Scientist: The surface the binder covers mixes strands and loops, with oily residues beside polar and charged ones. It belongs to the small ribosomal subunit protein bS6 from Parabacteroides distasonis, and the binder is a nanobody. Its residues are numbered straight along the chain, not by an antibody scheme.
Target sequence: MNNYETVFILTPVLSDAQMKEAVEKFTNLLKAQGAEIVNEENWGLRKLAYPIDKKTTGFYQLVEFKADPSVIATLELNFRRDERVIRFLTFRQDKYAAEYAAKRRNLKSSKETVKENN
Starting binder sequence: EVQLVESGGGLVQPGGSLRLSCAASGRTLSNAYGGWYRQAPGKGRELVAGIGRSGSPLGYADSVKGRFTISRDNAKNTLYLQMNSLRPEDTAVYYCAFFEYTGRGLNPDIEEYWGQGTLVTVSS

The predicted pose of the binder on its target:
């Protein structure tokens, strides 16, 4: 099994519930193919800073997982066939990249407190 | 350059039907995602229905499922919303929108095009 990271972007013409359903489709696909989900990050709808009222960048999802290489072909075929997916990119992580990503996740998790209500 | 013109709004009794149209000009938007939104008085704008570039519906708001149907005709550069079994709570200004890629790389910019809106009033 190898360590992988995928980032996929969904069309902004989705409600939050529809975005959640799409994300669950792909994480369930990975699990059904025998992948181990290591991390999931929903980056949400991205819009440009300061309201340029007519621009968005879509809903971003990051998934880190361990899988047999054959799973990648299945994942990317399903991305290409889903009209809600506007872009995706999958990377294989080597041993050192996977260890760095794990260290970064642990640090981010312990510091992930958004002070928006101040 | 790009103009979206909605039509088909009006006053209708509860239980009635309307078909909204949104004609786009100035650019071919067949490779853009489409959406219908609505805004009732004193409320925020909400997504009613979304449609993919191929014409497959992407989803509907729960409040309109089974009653409304989104469609498109790419040859006419036009987006439609068929509204059946209308209720007073469907009263709103309805806006069409298209979302088209304008960026490159991993973080594409998506250009939004919006119509001026068409009023739908459902009242006896």
């Amino acid at each position: 099994m190898n360590n992988y990271e995928t980032v996929f972007i969904l069309t902004p013409v989705l409600s939050d519930a529809q975005m959640k359903e799409a994300v669950e489709k792909f994480t369930n696909l990975l699990k059904a193919q025998g992948a181990e989900i290591v991390n999931e990050e929903n980056w949400g709808l991205r819009k440009l800073a300061y309201p340029i009222d007519k621009k968005t960048t879509g809903f971003y999802q990051l998934v880190e997982f361990k899988a047999d290489p054959s799973v990648i072909a299945t994942l990317e075929l399903n991305f290409r066939r889903d009209e809600r997916v506007i872009r995706f990119l999958t990377f294989r992580q080597d041993k050192y990249a996977a260890e760095y990503a794990a260290k970064r996740r642990n640090l981010k998790s312990s510091k992930e407190t958004v002070k928006e209500n101040n | 350059e790009v103009q979206l013109v909605e039509s088909g709004g009006g006053l209708v009794q509860p239980g009635g039907s309307l078909r909204l149209s949104c004609a786009a000009s100035g650019r071919t938007l067949s490779n853009a995602y489409g959406g219908w939104y609505r805004q009732a008085p004193g409320k925020g704008r909400e997504l009613v229905a979304g449609i993919g570039r191929s014409g497959s519906p992407l989803g509907y708001a729960d409040s309109v499922k089974g009653r409304f149907t989104i469609s498109r005709d790419n040859a006419k550069n036009t987006l439609y919303l068929q509204m059946n079994s209308l209720r007073p709570e469907d009263t709103a200004v309805y806006y069409c929108a298209f979302f088209e890629y304008t960026g490159r790389g991993l973080n594409p910019d998506i250009e939004e095009y919006w119509g001026q809106g068409t009023l739908v009033t459902v009242s006896s």
What holds the two together at the outset?

Colleague: Every structure here is a prediction, and every change in binding is a computer model's judgment of the predicted interface, not a measurement. In the starting model, the binder's Tyr33 in CDR1 packs on the target's Thr11 and Ile86, while Arg53 and Ser54 in CDR2 hydrogen-bond to the target's Glu83. Framework Leu47 packs on Val13 and Leu14. The long CDR3 does much of the rest: Phe99 lies on Pro12 and Val13, Tyr101 on Ile86, Leu106 on Leu89, Pro108 on Ile9, and Ile110 on Pro12, Thr56 and Thr57.

Scientist: Trial 1 combines G35L in CDR1 with Y101I and I110F in CDR3. Is this variant predicted to bind the target more strongly?

Colleague: No, it is predicted to bind much more weakly, so the starting design remains the current lead. The model can't place this variant with confidence, which leaves no new contacts to read. One likely cost is at 101: the tyrosine side chain hydrogen-bonds to the backbone of the target's Ile86, and isoleucine has no polar group to do so.

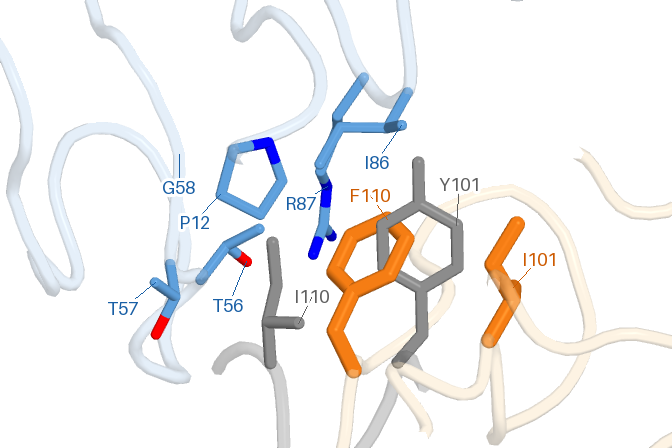
Close-up of Y101I and I110F near target residues Pro12, Thr56, Thr57, Gly58, Ile86 and Arg87, with the old side chains gray, the new ones orange and the target blue. These views use one predicted model apiece and draw its polar contacts as dashes; the text counts only contacts that most of the models share.

Scientist: Trial 2 puts two arginines in CDR2, S56R and G59R, and adds L106M in CDR3. Is it a weaker or stronger partner for the target?

Colleague: Much weaker, by the prediction, and the current lead stands. Ser56 and Gly59 only graze the target's Glu83 and Gln18, whereas Leu106 packs on Leu89 and its backbone hydrogen-bonds to Tyr60. No reliable placement emerges for the variant. Two long, charged side chains may be hard to fit here, but the trial can't separate them from L106M.

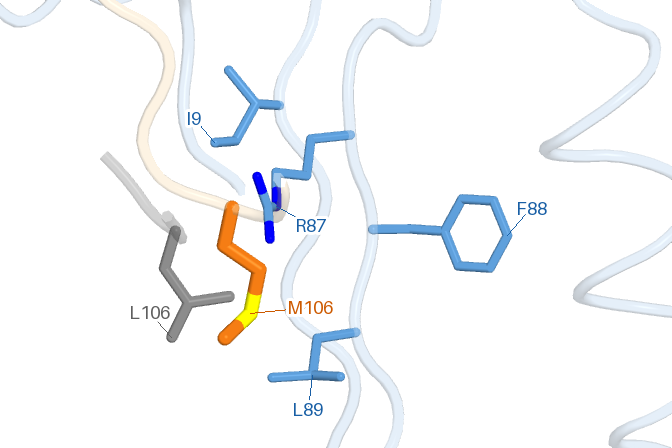
Close-up of L106M, laid onto the earlier design's pose, with target residues Ile9, Arg87, Phe88 and Leu89.

Scientist: Trial 3 is G35F in CDR1 with L106G in CDR3. Should we expect it to keep, gain or lose binding?

Colleague: It is expected to lose binding, by a wide margin, so nothing is carried forward. Again the modelled pose is too uncertain to interpret. Glycine at 106 has no side chain to cover the target's Leu89, a plausible part of the loss, though G35F also adds bulk where Gly35 merely skims Val13.

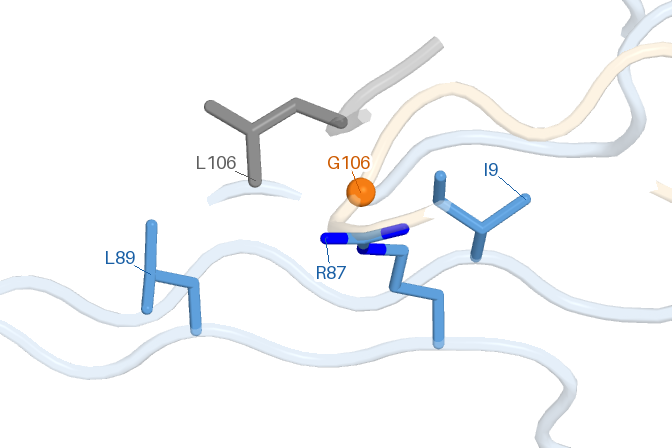
Close-up of L106G, laid onto the earlier design's pose, with target residues Ile9, Arg87 and Leu89.

Scientist: Trial 4 changes three CDR3 neighbors: P108F, I110G and E111T. Is binding preserved, improved or reduced?

Colleague: Improved, according to the model, and all three mutations go into the new current lead. The pose shifts. Pro108 packed on the target's Ile9; Phe108 packs on Thr56 and Arg87 instead. Ile110 loses its packing on Pro12, Thr56 and Thr57, and Glu111 its packing on Lys55, with no steady contact from either replacement. Elsewhere, Tyr33 now also reaches Val13 and Glu83. The broad aromatic ring at 108 may help, but the three mutations aren't separated.

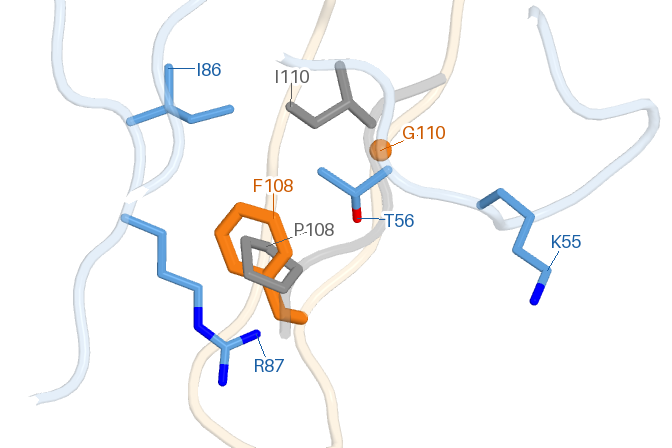
Close-up of P108F and I110G, with the old binder laid onto the new pose, near target residues Lys55, Thr56, Ile86 and Arg87.

Scientist: Trial 5 is a single mutation in the same loop, D109Q. Is it predicted to bind more strongly?

Colleague: Yes, it is predicted to bind more strongly, and D109Q joins the current lead. Asp109 hardly meets the target's Lys54, while Gln109 packs on it, probably because its side chain is longer. Phe108 also gains packing on Ile86, and the backbone of Tyr60 in the binder gains a hydrogen bond to Gln18.

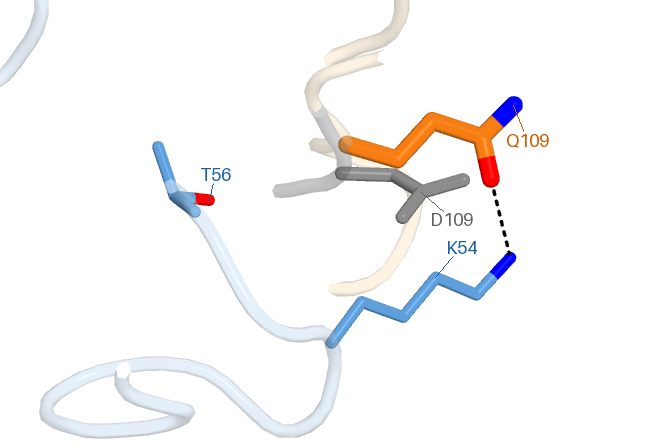
Close-up of D109Q with target residues Lys54 and Thr56.

Scientist: Trial 6 is R104S, also in CDR3. Weaker partner, or stronger?

Colleague: Apparently neither; the prediction is about level, and the current lead keeps Arg104. Neither side chain has a steady contact with the target, which fits the small effect. The hydrogen bond from Tyr60 to Gln18 disappears, seemingly at little cost.

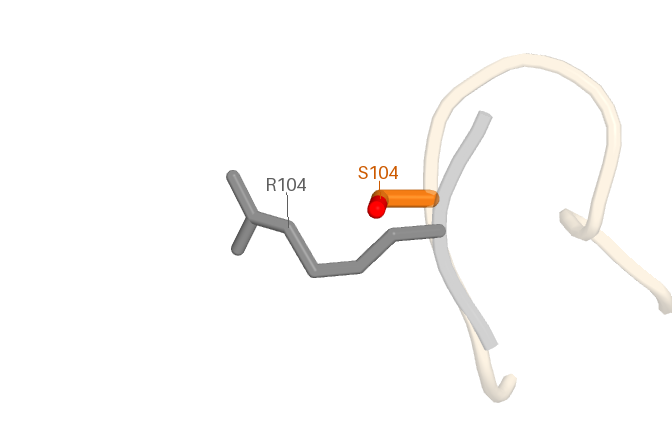
Close-up of R104S; no target residue is close enough to be drawn.

Scientist: Trial 7 pairs F99I with G105W, both in CDR3. Is binding likely to be kept, gained or lost?

Colleague: Likely lost, and heavily, in the model's view; neither mutation is kept. Trp105 packs on the target's Arg87 and Leu89, but the backbone hydrogen bond from Gly105 to Arg87 goes. Phe99 packs on Pro12 and Val13, and Ile99 scarcely reaches them. Losing that aromatic surface may outweigh what tryptophan adds, though the pair can't be untangled.

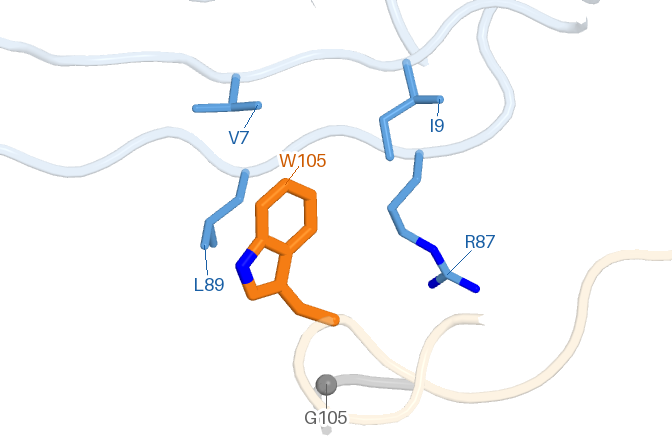
Close-up of G105W, with the old binder laid onto the new pose, near target residues Val7, Ile9, Arg87 and Leu89.

Scientist: Trial 8 swaps one oily residue for another at two sites: L58M in CDR2 and F99L in CDR3. What happens to binding?

Colleague: It is reduced, with a large predicted drop, and the current lead is unchanged. The contacts don't explain this well. Leu58 packs on the target's Leu14 and Glu83; Met58 gives up Leu14 but takes on Thr11 and Arg84, and its backbone hydrogen-bonds to Gln18. Leu99 still packs on Pro12 and Val13, as Phe99 did.

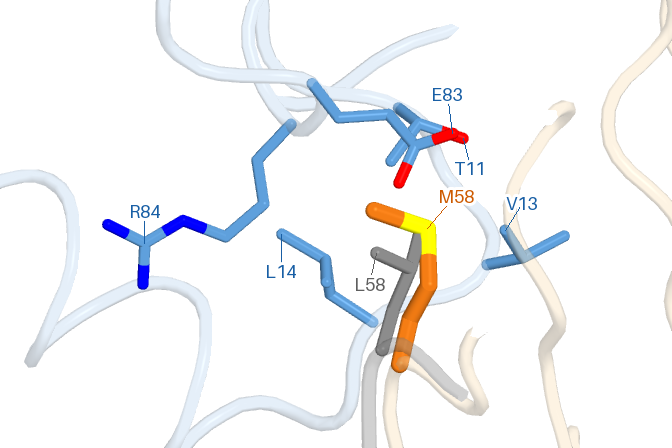
Close-up of L58M with target residues Thr11, Val13, Leu14, Glu83 and Arg84.

Scientist: Trial 9 trims CDR3 in three places: Y101L, Q109G and E112S. Does the model expect stronger binding?

Colleague: No, it expects much weaker binding, so none of the three is carried forward. Leu101 keeps Ile86 but loses Thr56 and the side-chain hydrogen bond to the backbone of Thr57. Gly109 gives up packing on Lys54 for a backbone hydrogen bond to Thr56, and Ser112 loses Glu112's hydrogen bond to Thr57. The pose shifts as well. Together the smaller side chains probably cover too little of the target.

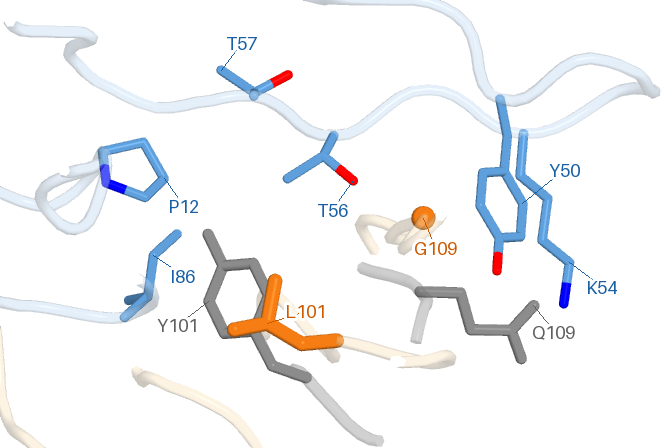
Close-up of Y101L and Q109G with target residues Pro12, Tyr50, Lys54, Thr56, Thr57 and Ile86.

Scientist: Trial 10 fills two CDR1 glycines, G34L and G35W, and cuts Tyr101 back with Y101A. A weaker or a stronger partner?

Colleague: Far weaker, the model suggests, and the current lead holds. There is no trustworthy pose to examine. Both glycines just brush the target's Val13, so large side chains there may crowd the interface, while alanine is too small to replace tyrosine's packing on Thr56 and Ile86.

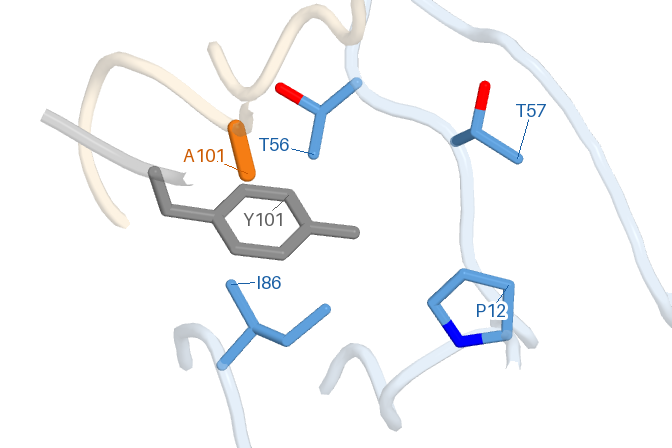
Close-up of Y101A, laid onto the earlier design's pose, with target residues Pro12, Thr56, Thr57 and Ile86.

Scientist: Trial 11 tests position 108 alone, with F108G. Does the variant keep, gain or lose binding?

Colleague: It probably loses binding, a clear predicted decline, so Phe108 stays. The phenylalanine packs on the target's Ile52, Thr56, Ile86 and Arg87. Glycine keeps only a backbone hydrogen bond to Arg87. With a single mutation the inference is cleaner: the aromatic side chain itself seems to matter.

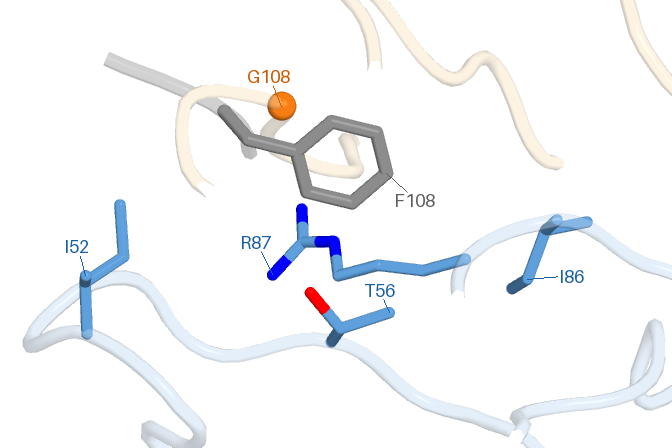
Close-up of F108G with target residues Ile52, Thr56, Ile86 and Arg87.

Scientist: Trial 12 is G59S in CDR2 with G105M and Q109E in CDR3. Is binding preserved, improved or reduced?

Colleague: Reduced, the model predicts, and the current lead is kept. Yet several local contacts look good. Ser59 hydrogen-bonds to the backbone of the target's Val13 and packs on Leu14, Glu109 forms a salt bridge with Lys54, and residue 105 keeps its backbone bond to Arg87. Tyr33 loses its packing on Glu83, but that hardly accounts for the result.

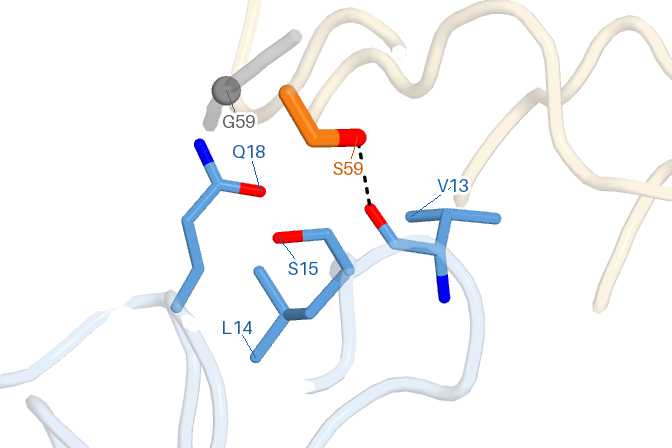
Close-up of G59S with target residues Val13, Leu14, Ser15 and Gln18.

Scientist: Trial 13 is Y33R in CDR1, placing a positive charge near the target's Glu83. Is it predicted to bind more strongly?

Colleague: No, much more weakly by prediction, and Tyr33 remains. Arg33 still packs on Thr11 and Ile86 and hydrogen-bonds to the backbone of Glu83, but no salt bridge appears. Packing on Val13 and Glu83 is lost, and Phe108 comes off Ile86. A charged chain is probably a poorer cover for oily Val13 than an aromatic ring.

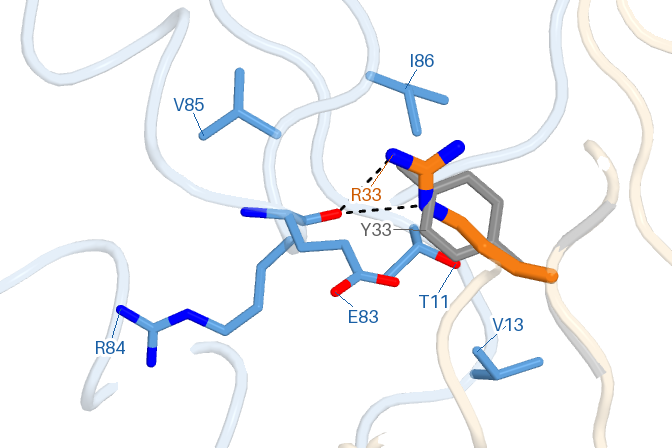
Close-up of Y33R with target residues Thr11, Val13, Glu83, Arg84, Val85 and Ile86.

Scientist: Trial 14 takes Y101L by itself. Weaker or stronger?

Colleague: Weaker, it appears from the model, and plainly so; the current lead keeps Tyr101. Leucine still packs on Ile86 but loses Thr56 and the hydrogen bond to the backbone of Thr57. That bond needs a polar side chain, which leucine lacks. Phe108 also loses its packing on Thr56.

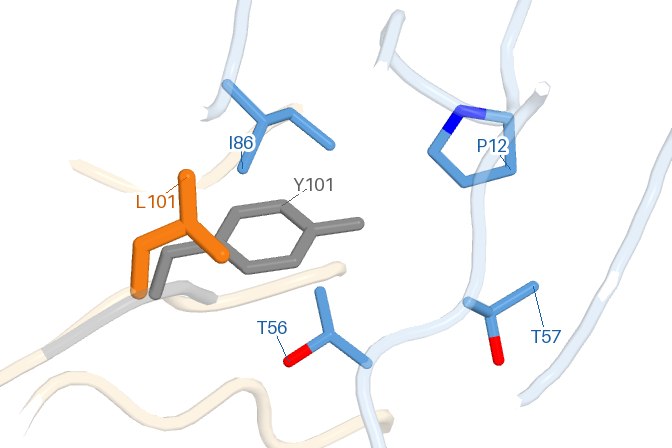
Close-up of Y101L with target residues Pro12, Thr56, Thr57 and Ile86.

Scientist: Trial 15 pairs G50D in CDR2 with L106V in CDR3. Where should we expect binding to go?

Colleague: Down sharply, on the model's estimate, so neither mutation is adopted. The placement is too unsure for contacts to be compared. In the current lead, Gly50 barely meets Val13 and Leu106 barely meets Lys54. A charge beside oily Val13 is a likely problem, but L106V can't be ruled out.

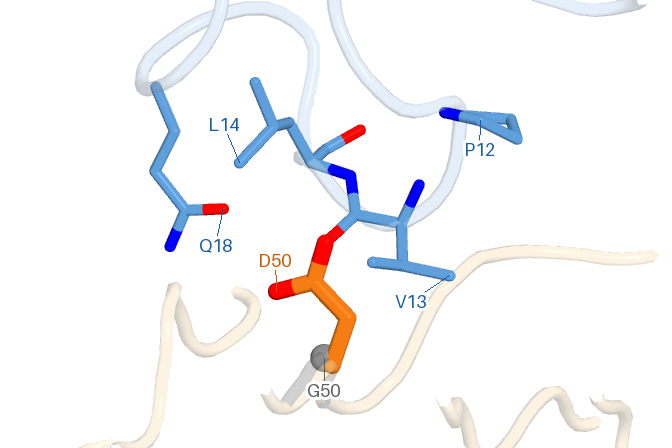
Close-up of G50D, laid onto the earlier design's pose, with target residues Pro12, Val13, Leu14 and Gln18.

Scientist: Trial 16 joins Y33T in CDR1 to F108L and G110K in CDR3. What becomes of binding?

Colleague: It is greatly reduced in the prediction, and the current lead stays as it is. No dependable pose comes out. Threonine and leucine both remove aromatic rings that pack on Ile86, which may contribute. Lys110 would also sit near the target's Lys55, so the trial has more than one possible culprit.

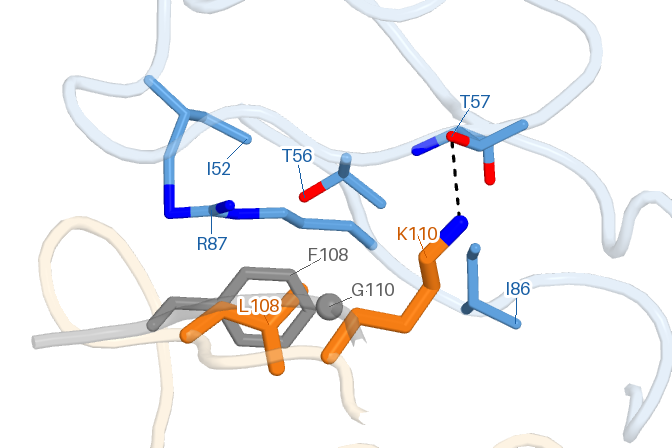
Close-up of F108L and G110K with target residues Ile52, Thr56, Thr57, Ile86 and Arg87.

Scientist: Trial 17 is G50W in CDR2 with E112K in CDR3. Does it look like a stronger binder?

Colleague: No, a far weaker one, as modelled, and both mutations are dropped. The model again fails to settle on a pose. Tryptophan is very bulky for a spot where glycine only skims Val13, and E112K replaces a residue that hydrogen-bonds to Thr57. Either could be responsible.

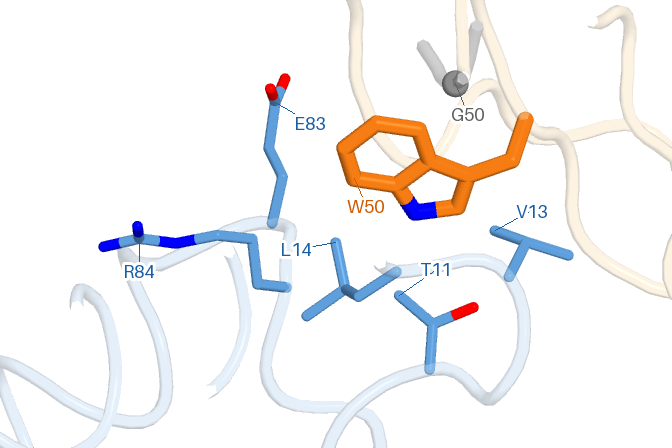
Close-up of G50W with target residues Thr11, Val13, Leu14, Glu83 and Arg84.

Scientist: Trial 18 brings two oily side chains into CDR3, G105L and E112F. Is it a weaker or stronger partner?

Colleague: Stronger, the model predicts, and both mutations enter the current lead. Leu105 packs on the target's Val7, Ile9, Tyr60, Arg87 and Leu89, and its backbone bond moves from Arg87 to Tyr60. Phe112 trades Glu112's hydrogen bond to Thr57 for packing on Pro12 and Val13. The pose shifts, and Tyr101 swaps its Thr56 and Thr57 contacts for packing on Arg87. Oily side chains meeting oily patches probably explain the gain, though the two aren't separated.

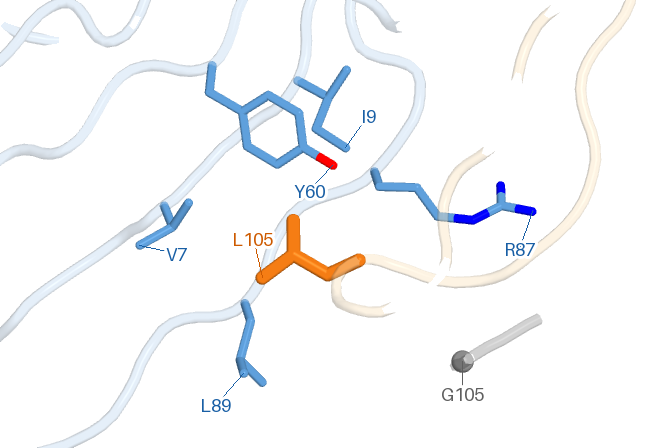
Close-up of G105L, with the old binder laid onto the new pose, near target residues Val7, Ile9, Tyr60, Arg87 and Leu89.

Scientist: Which design finishes best, and how far has it come?

Colleague: The one from trial 18, carrying G105L, P108F, D109Q, I110G, E111T and E112F. It is predicted to bind far better than the start, with moderate confidence in its modelled interface.
Final binder sequence: EVQLVESGGGLVQPGGSLRLSCAASGRTLSNAYGGWYRQAPGKGRELVAGIGRSGSPLGYADSVKGRFTISRDNAKNTLYLQMNSLRPEDTAVYYCAFFEYTGRLLNFQGTFYWGQGTLVTVSS

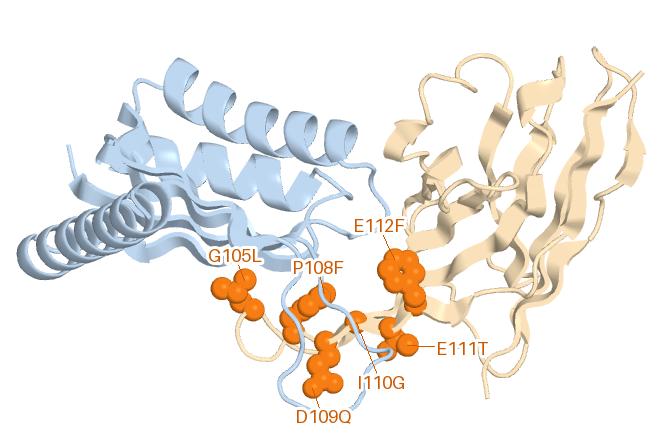
The whole final complex, with the target pale blue, the binder pale orange and the side chains that differ from the start shown as orange spheres.

Scientist: So what does this target want from a binder?

Colleague: The predictions favor aromatic and oily side chains over its oily patches. Tyr33 and Phe108 have the firmest support, since Y33R and F108G each weaken predicted binding alone. Tyr101 does too: Y101L alone costs binding, even though the final pose no longer uses the tyrosine's hydrogen bond. Leu105, over the strand residues, and Phe112, on Pro12 and Val13, look favorable as a pair. Tryptophan or methionine at 105 appears only in losing combinations, so the fault may lie with their partners. Phe99 is best left alone, with the same doubt.

At 109, glutamine beats aspartate beside Lys54; glutamate makes a salt bridge there, but only within a losing trio. CDR2 should keep its hydrogen bonds to Glu83. What to avoid, on this evidence, is filling the glycines at 34, 35 and 50 near Val13: every combination that does so fares far worse, though none tests a glycine alone. Position 104, away from the target, seems free to vary, at least to serine.